Q: How can a small protein satisfy both the backbone hydrogen-bonding groups of exposed strands and the hydrophobic side chains beside them, with charged residues all around? That is the problem this site on an HTH LytTR-type domain-containing protein from Lactobacillales poses for a 70-residue minibinder.

Target: MKLLLKEDANIEETMIEVTYKTYDRKLQQLINLVEEKNIDLPGKYQGETHFINMKDVCYIESVDNLTFLYTDQLVFESKEKLYFFEERLLNTSFLRISKNTLLNMDYLKSVSVLPNYKLEAKLLNLEKLVINRHYTKNIKAYLNI

Starting binder: SRLRLSPAGRRLVAAGEREAEENPDTPASKIAERILRTAPPDMRQVLLVVLAAKIESKRGRRYRVRIDFN

Predicted starting complex, target first:
């Protein structure tokens, strides 16, 4: 890892440029300090369309052609497919953990090993989700484990 | 090129800026070190430099910071 710091009176504001190989938790922690991504996700609740800040969403799950955005307080519904959310959430703390689920890694409390090369994700609200075998490599890379 | 922070990041920067305003003689690096005490050790140096640069930017200085994670 290299760090260059140079004072430059000619620029309009301080600039921070980050180059990386792997988008991992350490990089996400730096980005959270330096720059907030303002991504609002569409979801319906009680017939109304809401725009939910990505940071308030714990996970996104597709069930029976509907997509659900789980927050601490409410569950919002969307007709958008899971890949729509996945594309909007590239290079964020959201990672796909199964063909049906995107997890906000900022809500991850702990990870434990399950049989058949799976992992169990325990969330801050104590919910438990399964990380399927196909997705464990990306999760482990993000966590540096 | 305007820096935007997560809610947690905004709280850390706001705390650093408030401390810097209340203590104009305190080096930005010392303020940042105090705030980042709980940060992961392997990230602490990078976060210290970034936060100190943001505090000094509020004091009127301008920096180019390049970070290579490779």
């Amino acid at each position: 890892m290299k760090l260059l710091l140079k004072e430059d009176a000619n620029i309009e504001e301080t600039m921070i440029e980050v180059t990386y190989k792997t988008y991992d938790r350490k990089l996400q922690q730096l980005i959270n300090l330096v720059e907030e991504k303002n991504i609002d996700l569409p979801g319906k609740y009680q017939g109304e369309t809401h725009f939910i800040n990505m940071k308030d969403v714990c996970y996104i799950e597709s069930v029976d052609n509907l997509t659900f955005l789980y927050t601490d307080q409410l569950v919002f519904e969307s007709k958008e497919k899971l890949y729509f959310f996945e594309e909007r959430l590239l290079n964020t703390s959201f990672l796909r953990i199964s063909k049906n689920t995107l997890l906000n890694m900022d809500y991850l409390k702990s990870v434990s090993v399950l049989p058949n090369y799976k992992l169990e994700a325990k969330l801050l609200n104590l919910e438990k989700l399964v990380i399927n075998r196909h997705y464990t490599k990306n999760i482990k890379a993000y966590l540096n484990i | 090129s305007r820096l935007r922070l997560s809610p947690a990041g905004r709280r850390l920067v706001a705390a650093g800026e408030r401390e810097a305003e209340e203590n104009p003689d305190t080096p930005a690096s010392k303020i940042a070190e105090r705030i980042l005490r709980t940060a992961p050790p392997d990230m602490r140096q990078v976060l210290l430099v970034v936060l100190a640069a943001k505090i000094e930017s509020k004091r009127g200085r301008r920096y180019r910071v390049r970070i290579d994670f490779n």

A: The binder's strand, residues 63 to 68, pairs with a target strand on each side, while its third helix lies against hydrophobic target residues. Every structure here, and every gain, loss or lack of change, is computed rather than measured.

Q: What does P40A/V46I/I67W do to the binder?

A: It is predicted to be deleterious, and no reliable bound arrangement emerges. Binder I67 originally sits against target L3 and V18, where tryptophan may be too bulky, though the other substitutions could also be responsible.

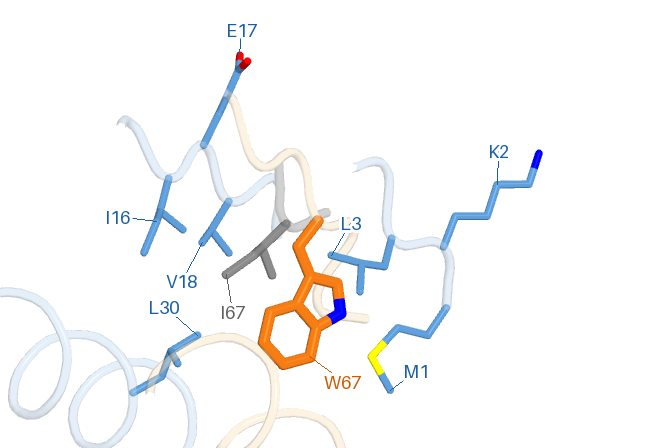
Binder I67W near target L3 and V18, with the old side chain gray, the new one orange and target residues blue. These views use one predicted model apiece and draw its polar contacts as dashes; some don't hold up in repeat predictions, and the text doesn't count them.

Q: And L5V/F69V?

A: The prediction is neutral. In the binder's loops, V5 loses leucine's contacts with target L33 and V34, and V69 loses phenylalanine's with target M1, K26, L27 and L30. Its backbone bond to target T19 survives, so the ring appears dispensable.

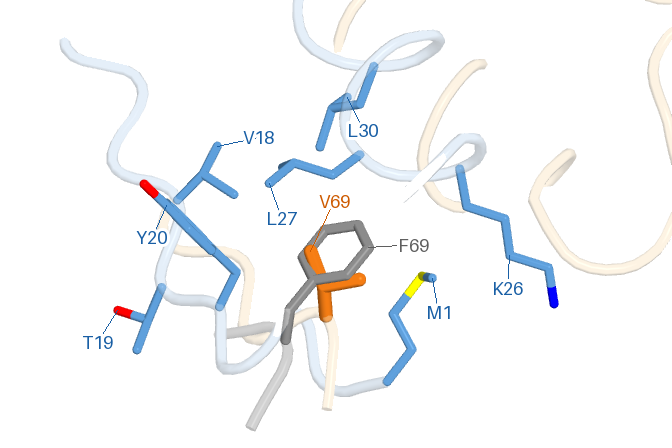
Binder F69V beside target M1, T19, K26, L27 and L30.

Q: How does L5Y/R10H/R66M fare?

A: It is expected to neither help nor hurt. Binder Y5 lies against target E35, while H10 and M66 trade salt bridges with target E36 and E17 for packing against target L33 and L4. These exchanges may balance out.

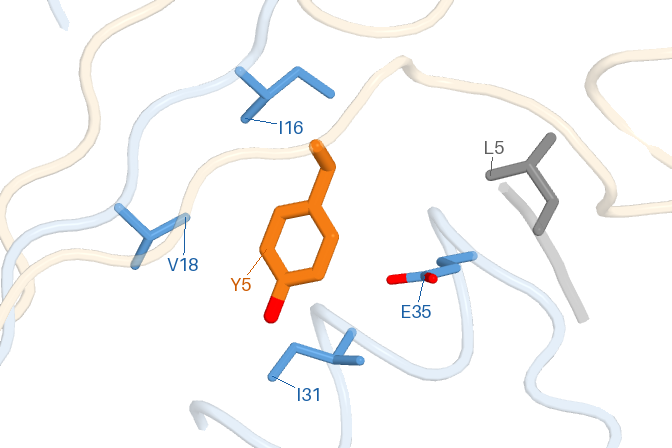
Binder L5Y near target I31 and E35, with the old binder overlaid on the new pose.

Q: What about R2S/D42E?

A: Predicted binding is about the same. Binder S2 gains hydrogen bonds to target K37 and N38, while E42 in helix 3 loses aspartate's salt bridge to target K26. The start remains the running best.

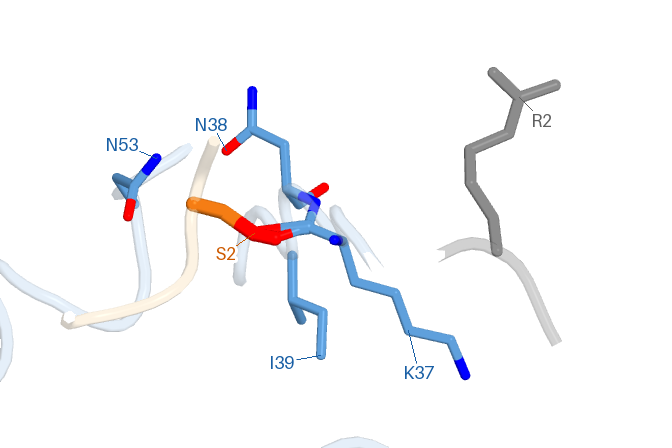
Binder R2S near target K37 and N38, with the old binder overlaid on the new pose.

Q: What happens with L5P/R62G?

A: This variant is predicted to bind worse, and its placement is uncertain. Binder R62, just before the strand, originally rests against target I11 and E13 and bonds to the backbone of target D8 and E12. Glycine may loosen that loop, but the proline could matter too.

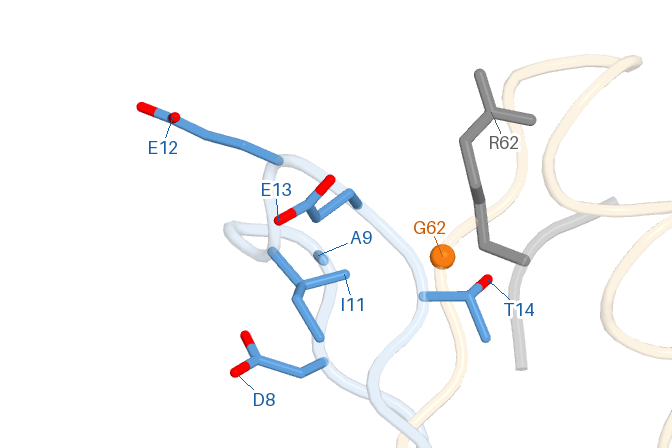
Binder R62G beside target D8, I11, E12 and E13.

Q: And R62P/V65I?

A: The pair is expected to hurt, again without a dependable structure. Proline lacks a backbone NH, which could disturb pairing with target D8. The change to binder V65, originally against target L5 and I16, cannot be judged separately.

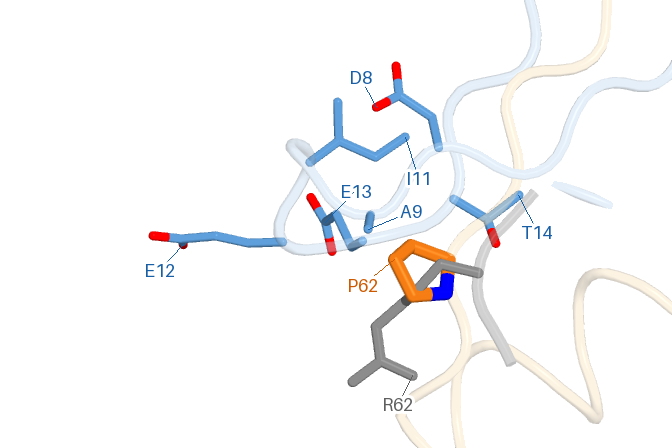
Binder R62P beside target D8, I11 and E13.

Q: How about R61Y/R62A/D68H?

A: Weaker binding is predicted, with no trustworthy geometry to explain it. Possible costs are binder R61's salt bridge to target E7, R62's packing against target I11 and E13, and D68's contact with target K2.

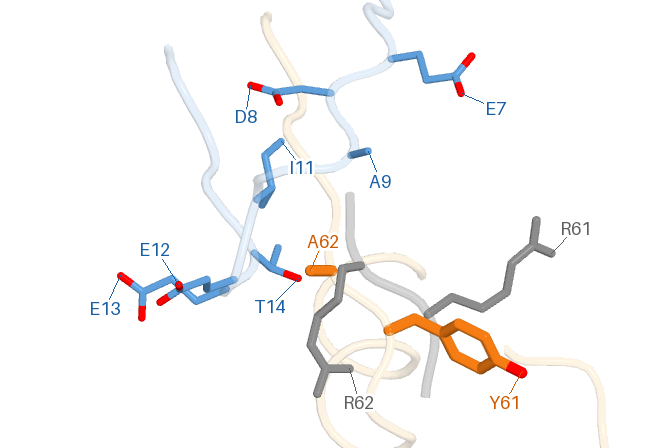
Binder R61Y/R62A near target E7, I11 and E13.

Q: What does T38V/R62H/F69L give?

A: It is predicted to bind far more tightly and becomes the running best. Binder H62 keeps arginine's contacts and also lies against target E12. L69 keeps phenylalanine's and adds target V18, perhaps because leucine fits that hydrophobic patch better. V38 in helix 2 has no stable contact. The binder also shifts, bringing its D42 into a salt bridge with target R25, so no single substitution earns the credit.

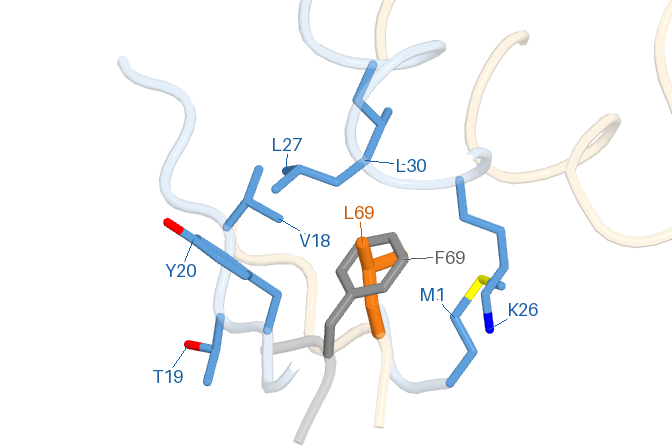
Binder F69L among target M1, V18, K26, L27 and L30.

Q: On that background, what does I35L/Y63W/V65I do?

A: It is predicted to be strongly deleterious, which the contacts do little to explain. In the binder's strand, W63 still touches target L5, K6 and E7, and I65 still touches target L5 and I16. Binder position 35 has no lasting contact either way, although binder S57 loses its hydrogen bond to target T14.

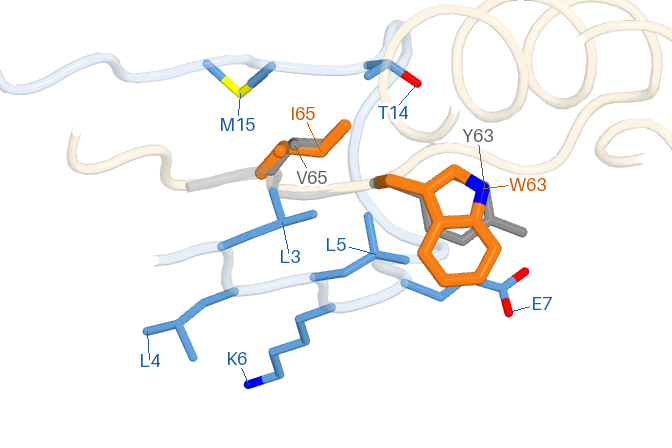
Binder Y63W/V65I beside target L5, K6, E7 and M15.

Q: And I55H/Y63W/V65I?

A: This combination is predicted to be beneficial and is carried forward. Binder W63 and I65 keep their predecessors' partners, and H55 in helix 3 has no persistent contact. Elsewhere, binder L3 reaches target K2 and L3, and binder V38 reaches target L124. The previous variant has the same strand substitutions, so the difference lies with binder positions 35 and 55, possibly through helix packing.

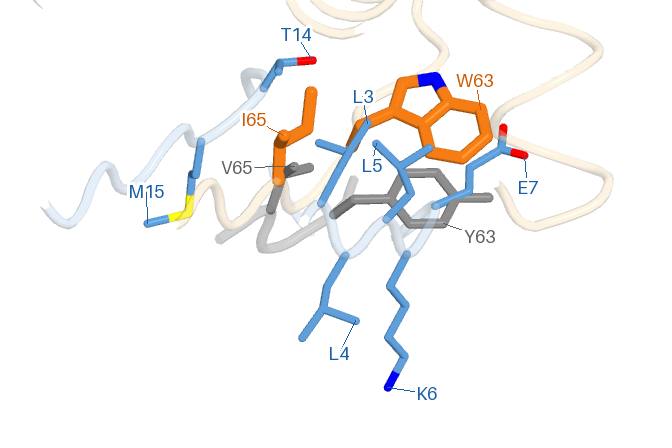
Binder Y63W/V65I beside target L5, K6, E7 and M15.

Q: What is the effect of L12Y/R37D/I67T?

A: Much worse binding is predicted. Binder Y12 loses leucine's contact with target L5, and D37 loses arginine's glancing contact with target K109 and L124. T67 keeps the strand pairing and adds a hydrogen bond to target K2, but leaves target L30. A small polar residue may suit that hydrophobic spot poorly.

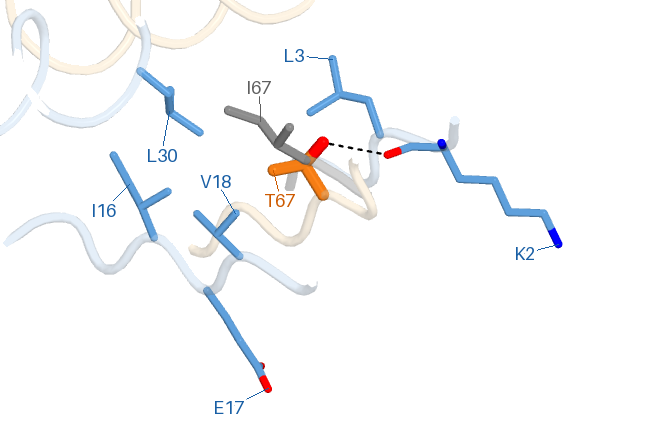
Binder I67T near target K2, V18 and L30.

Q: What about L47W/W63Y/R66A?

A: It is expected to hurt. Binder W47 in helix 3 loses leucine's contact with target L30, and A66 cannot form arginine's salt bridge to target E17. Y63 keeps tryptophan's partners, so its part is unclear.

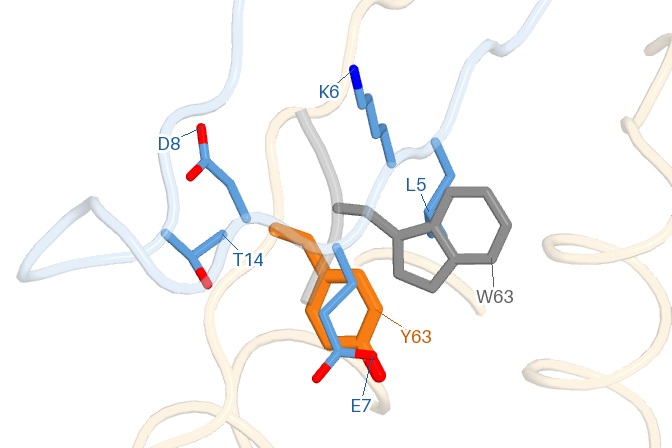
Binder W63Y beside target L5, K6 and E7.

Q: And I35L/P40S?

A: This variant is predicted to bind better and becomes the running best. Binder L35 meets target Q29, which P40 only grazes and S40 no longer reaches. More of helix 2 engages, with binder K30 against target K55 and binder I31 against target N32 and L33. I35L also appears in a strongly deleterious variant, so context seems to matter; removing the loop proline may let the helix settle.

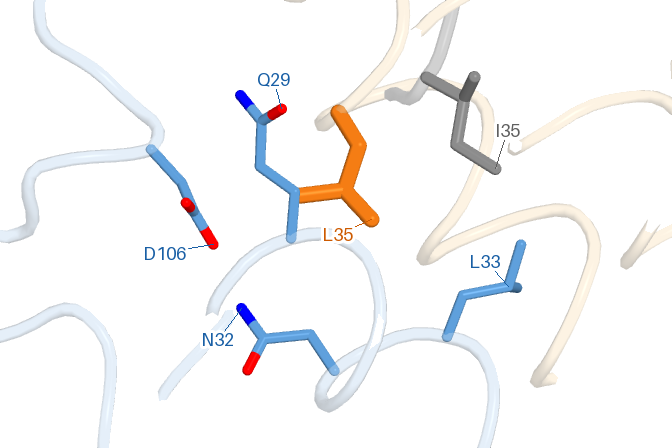
Binder I35L near target Q29, N32 and L33, with the old binder overlaid on the new pose.

Q: How does V49E/R66A/N70Y compare?

A: It is predicted to bind far more weakly. Binder E49 puts a charge against target L3 and loses valine's contact with target L5, plausibly a poor match for two leucines. A66 gives up the salt bridge to target E17, and the terminal Y70 loses hydrogen bonds to target M1 and K21.

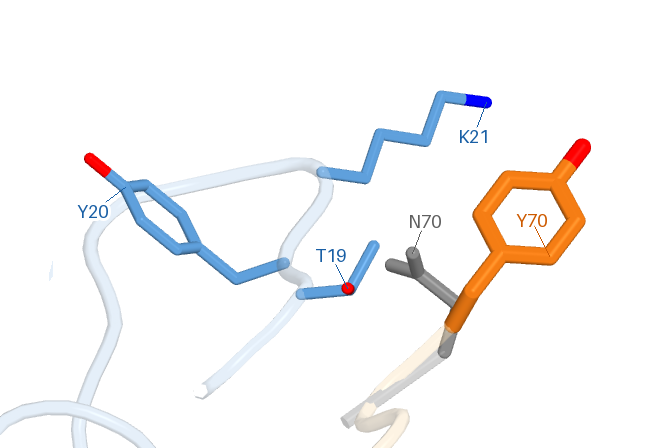
Binder N70Y beside target T19, Y20 and K21.

Q: What does L35A/R37D/H62F do?

A: It is expected to hurt considerably. Binder A35 still touches target Q29, but D37 only brushes target L124, where arginine makes fuller contact. F62 retains histidine's packing without its hydrogen bond to target E12. Binder R34 also loses its bonds to target K55 and D56, perhaps disturbed by the new negative charge nearby.

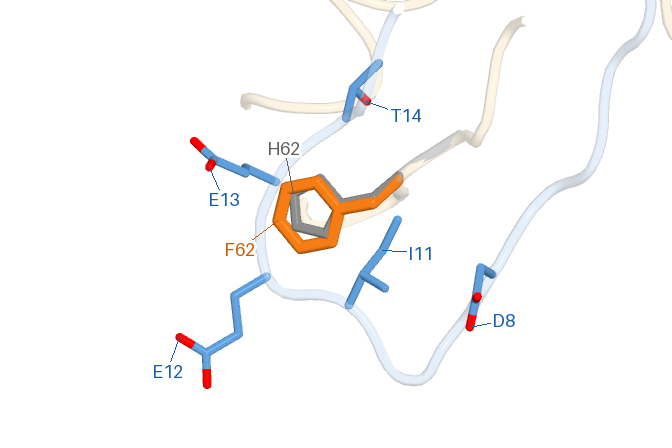
Binder H62F beside target I11, E12 and E13.

Q: And V46M/W63Y/R66M?

A: The prediction is strongly deleterious. Binder M46 lies against target M1 and L3, where valine makes little contact, and Y63 keeps tryptophan's partners. However, M66 loses the salt bridge to target E17, and binder V49 and I65 both leave target L5. R66M also occurs in a neutral variant, so the lost bridge alone may not explain this.

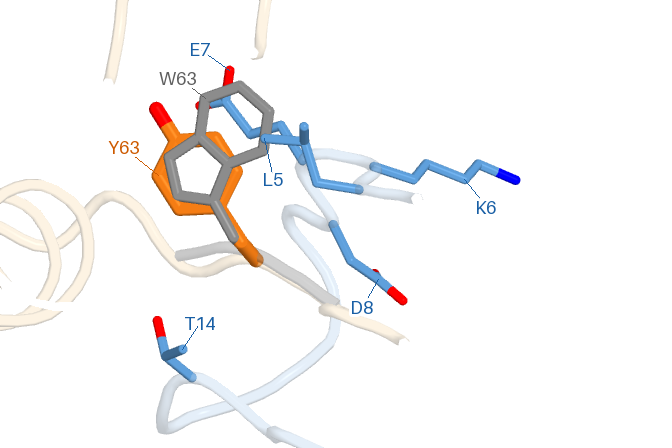
Binder W63Y near target L5, K6, E7 and T14.

Q: Which design comes out best overall?

A: The one carrying I35L/T38V/P40S/I55H/R62H/Y63W/V65I/F69L. It is predicted to bind far better than the start, with a confidently modelled interface.

Its sequence: SRLRLSPAGRRLVAAGEREAEENPDTPASKIAERLLRVASPDMRQVLLVVLAAKHESKRGRHWRIRIDLN

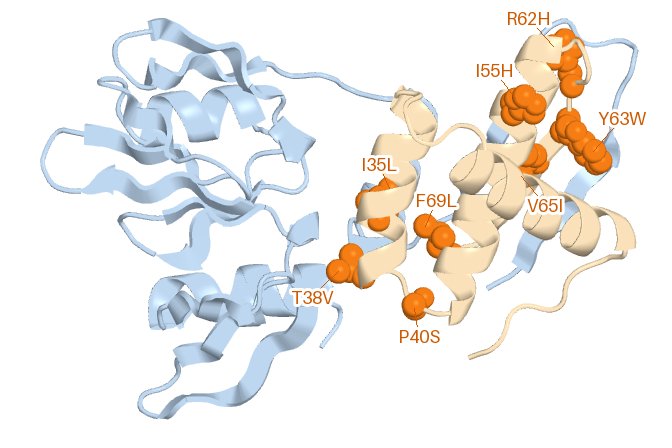
The final complex, with the target pale blue, the binder pale orange and side chains that differ from the start as orange spheres.

Q: So what does this target want from a binder?

A: The predictions favor a strand paired along both edges, with hydrophobic side chains in and beside it: binder W63 and I65 against target L5, I67 against target L30, and L69 against target V18 and L27. At binder position 62 they favor histidine, which both packs and hydrogen bonds. Binder arginines 61, 64 and 66 complement target E7, D8 and E17.

They also favor support from the helices, with hydrophobic binder residues at 31, 35, 38, 47, 49 and 50, and binder R34 paired with target D56. They disfavor variants with glycine, proline, alanine or phenylalanine at binder position 62, tryptophan or threonine at 67, alanine at 66, or acidic residues at 37 or 49. Because the substitutions come in groups, each of these preferences remains an inference.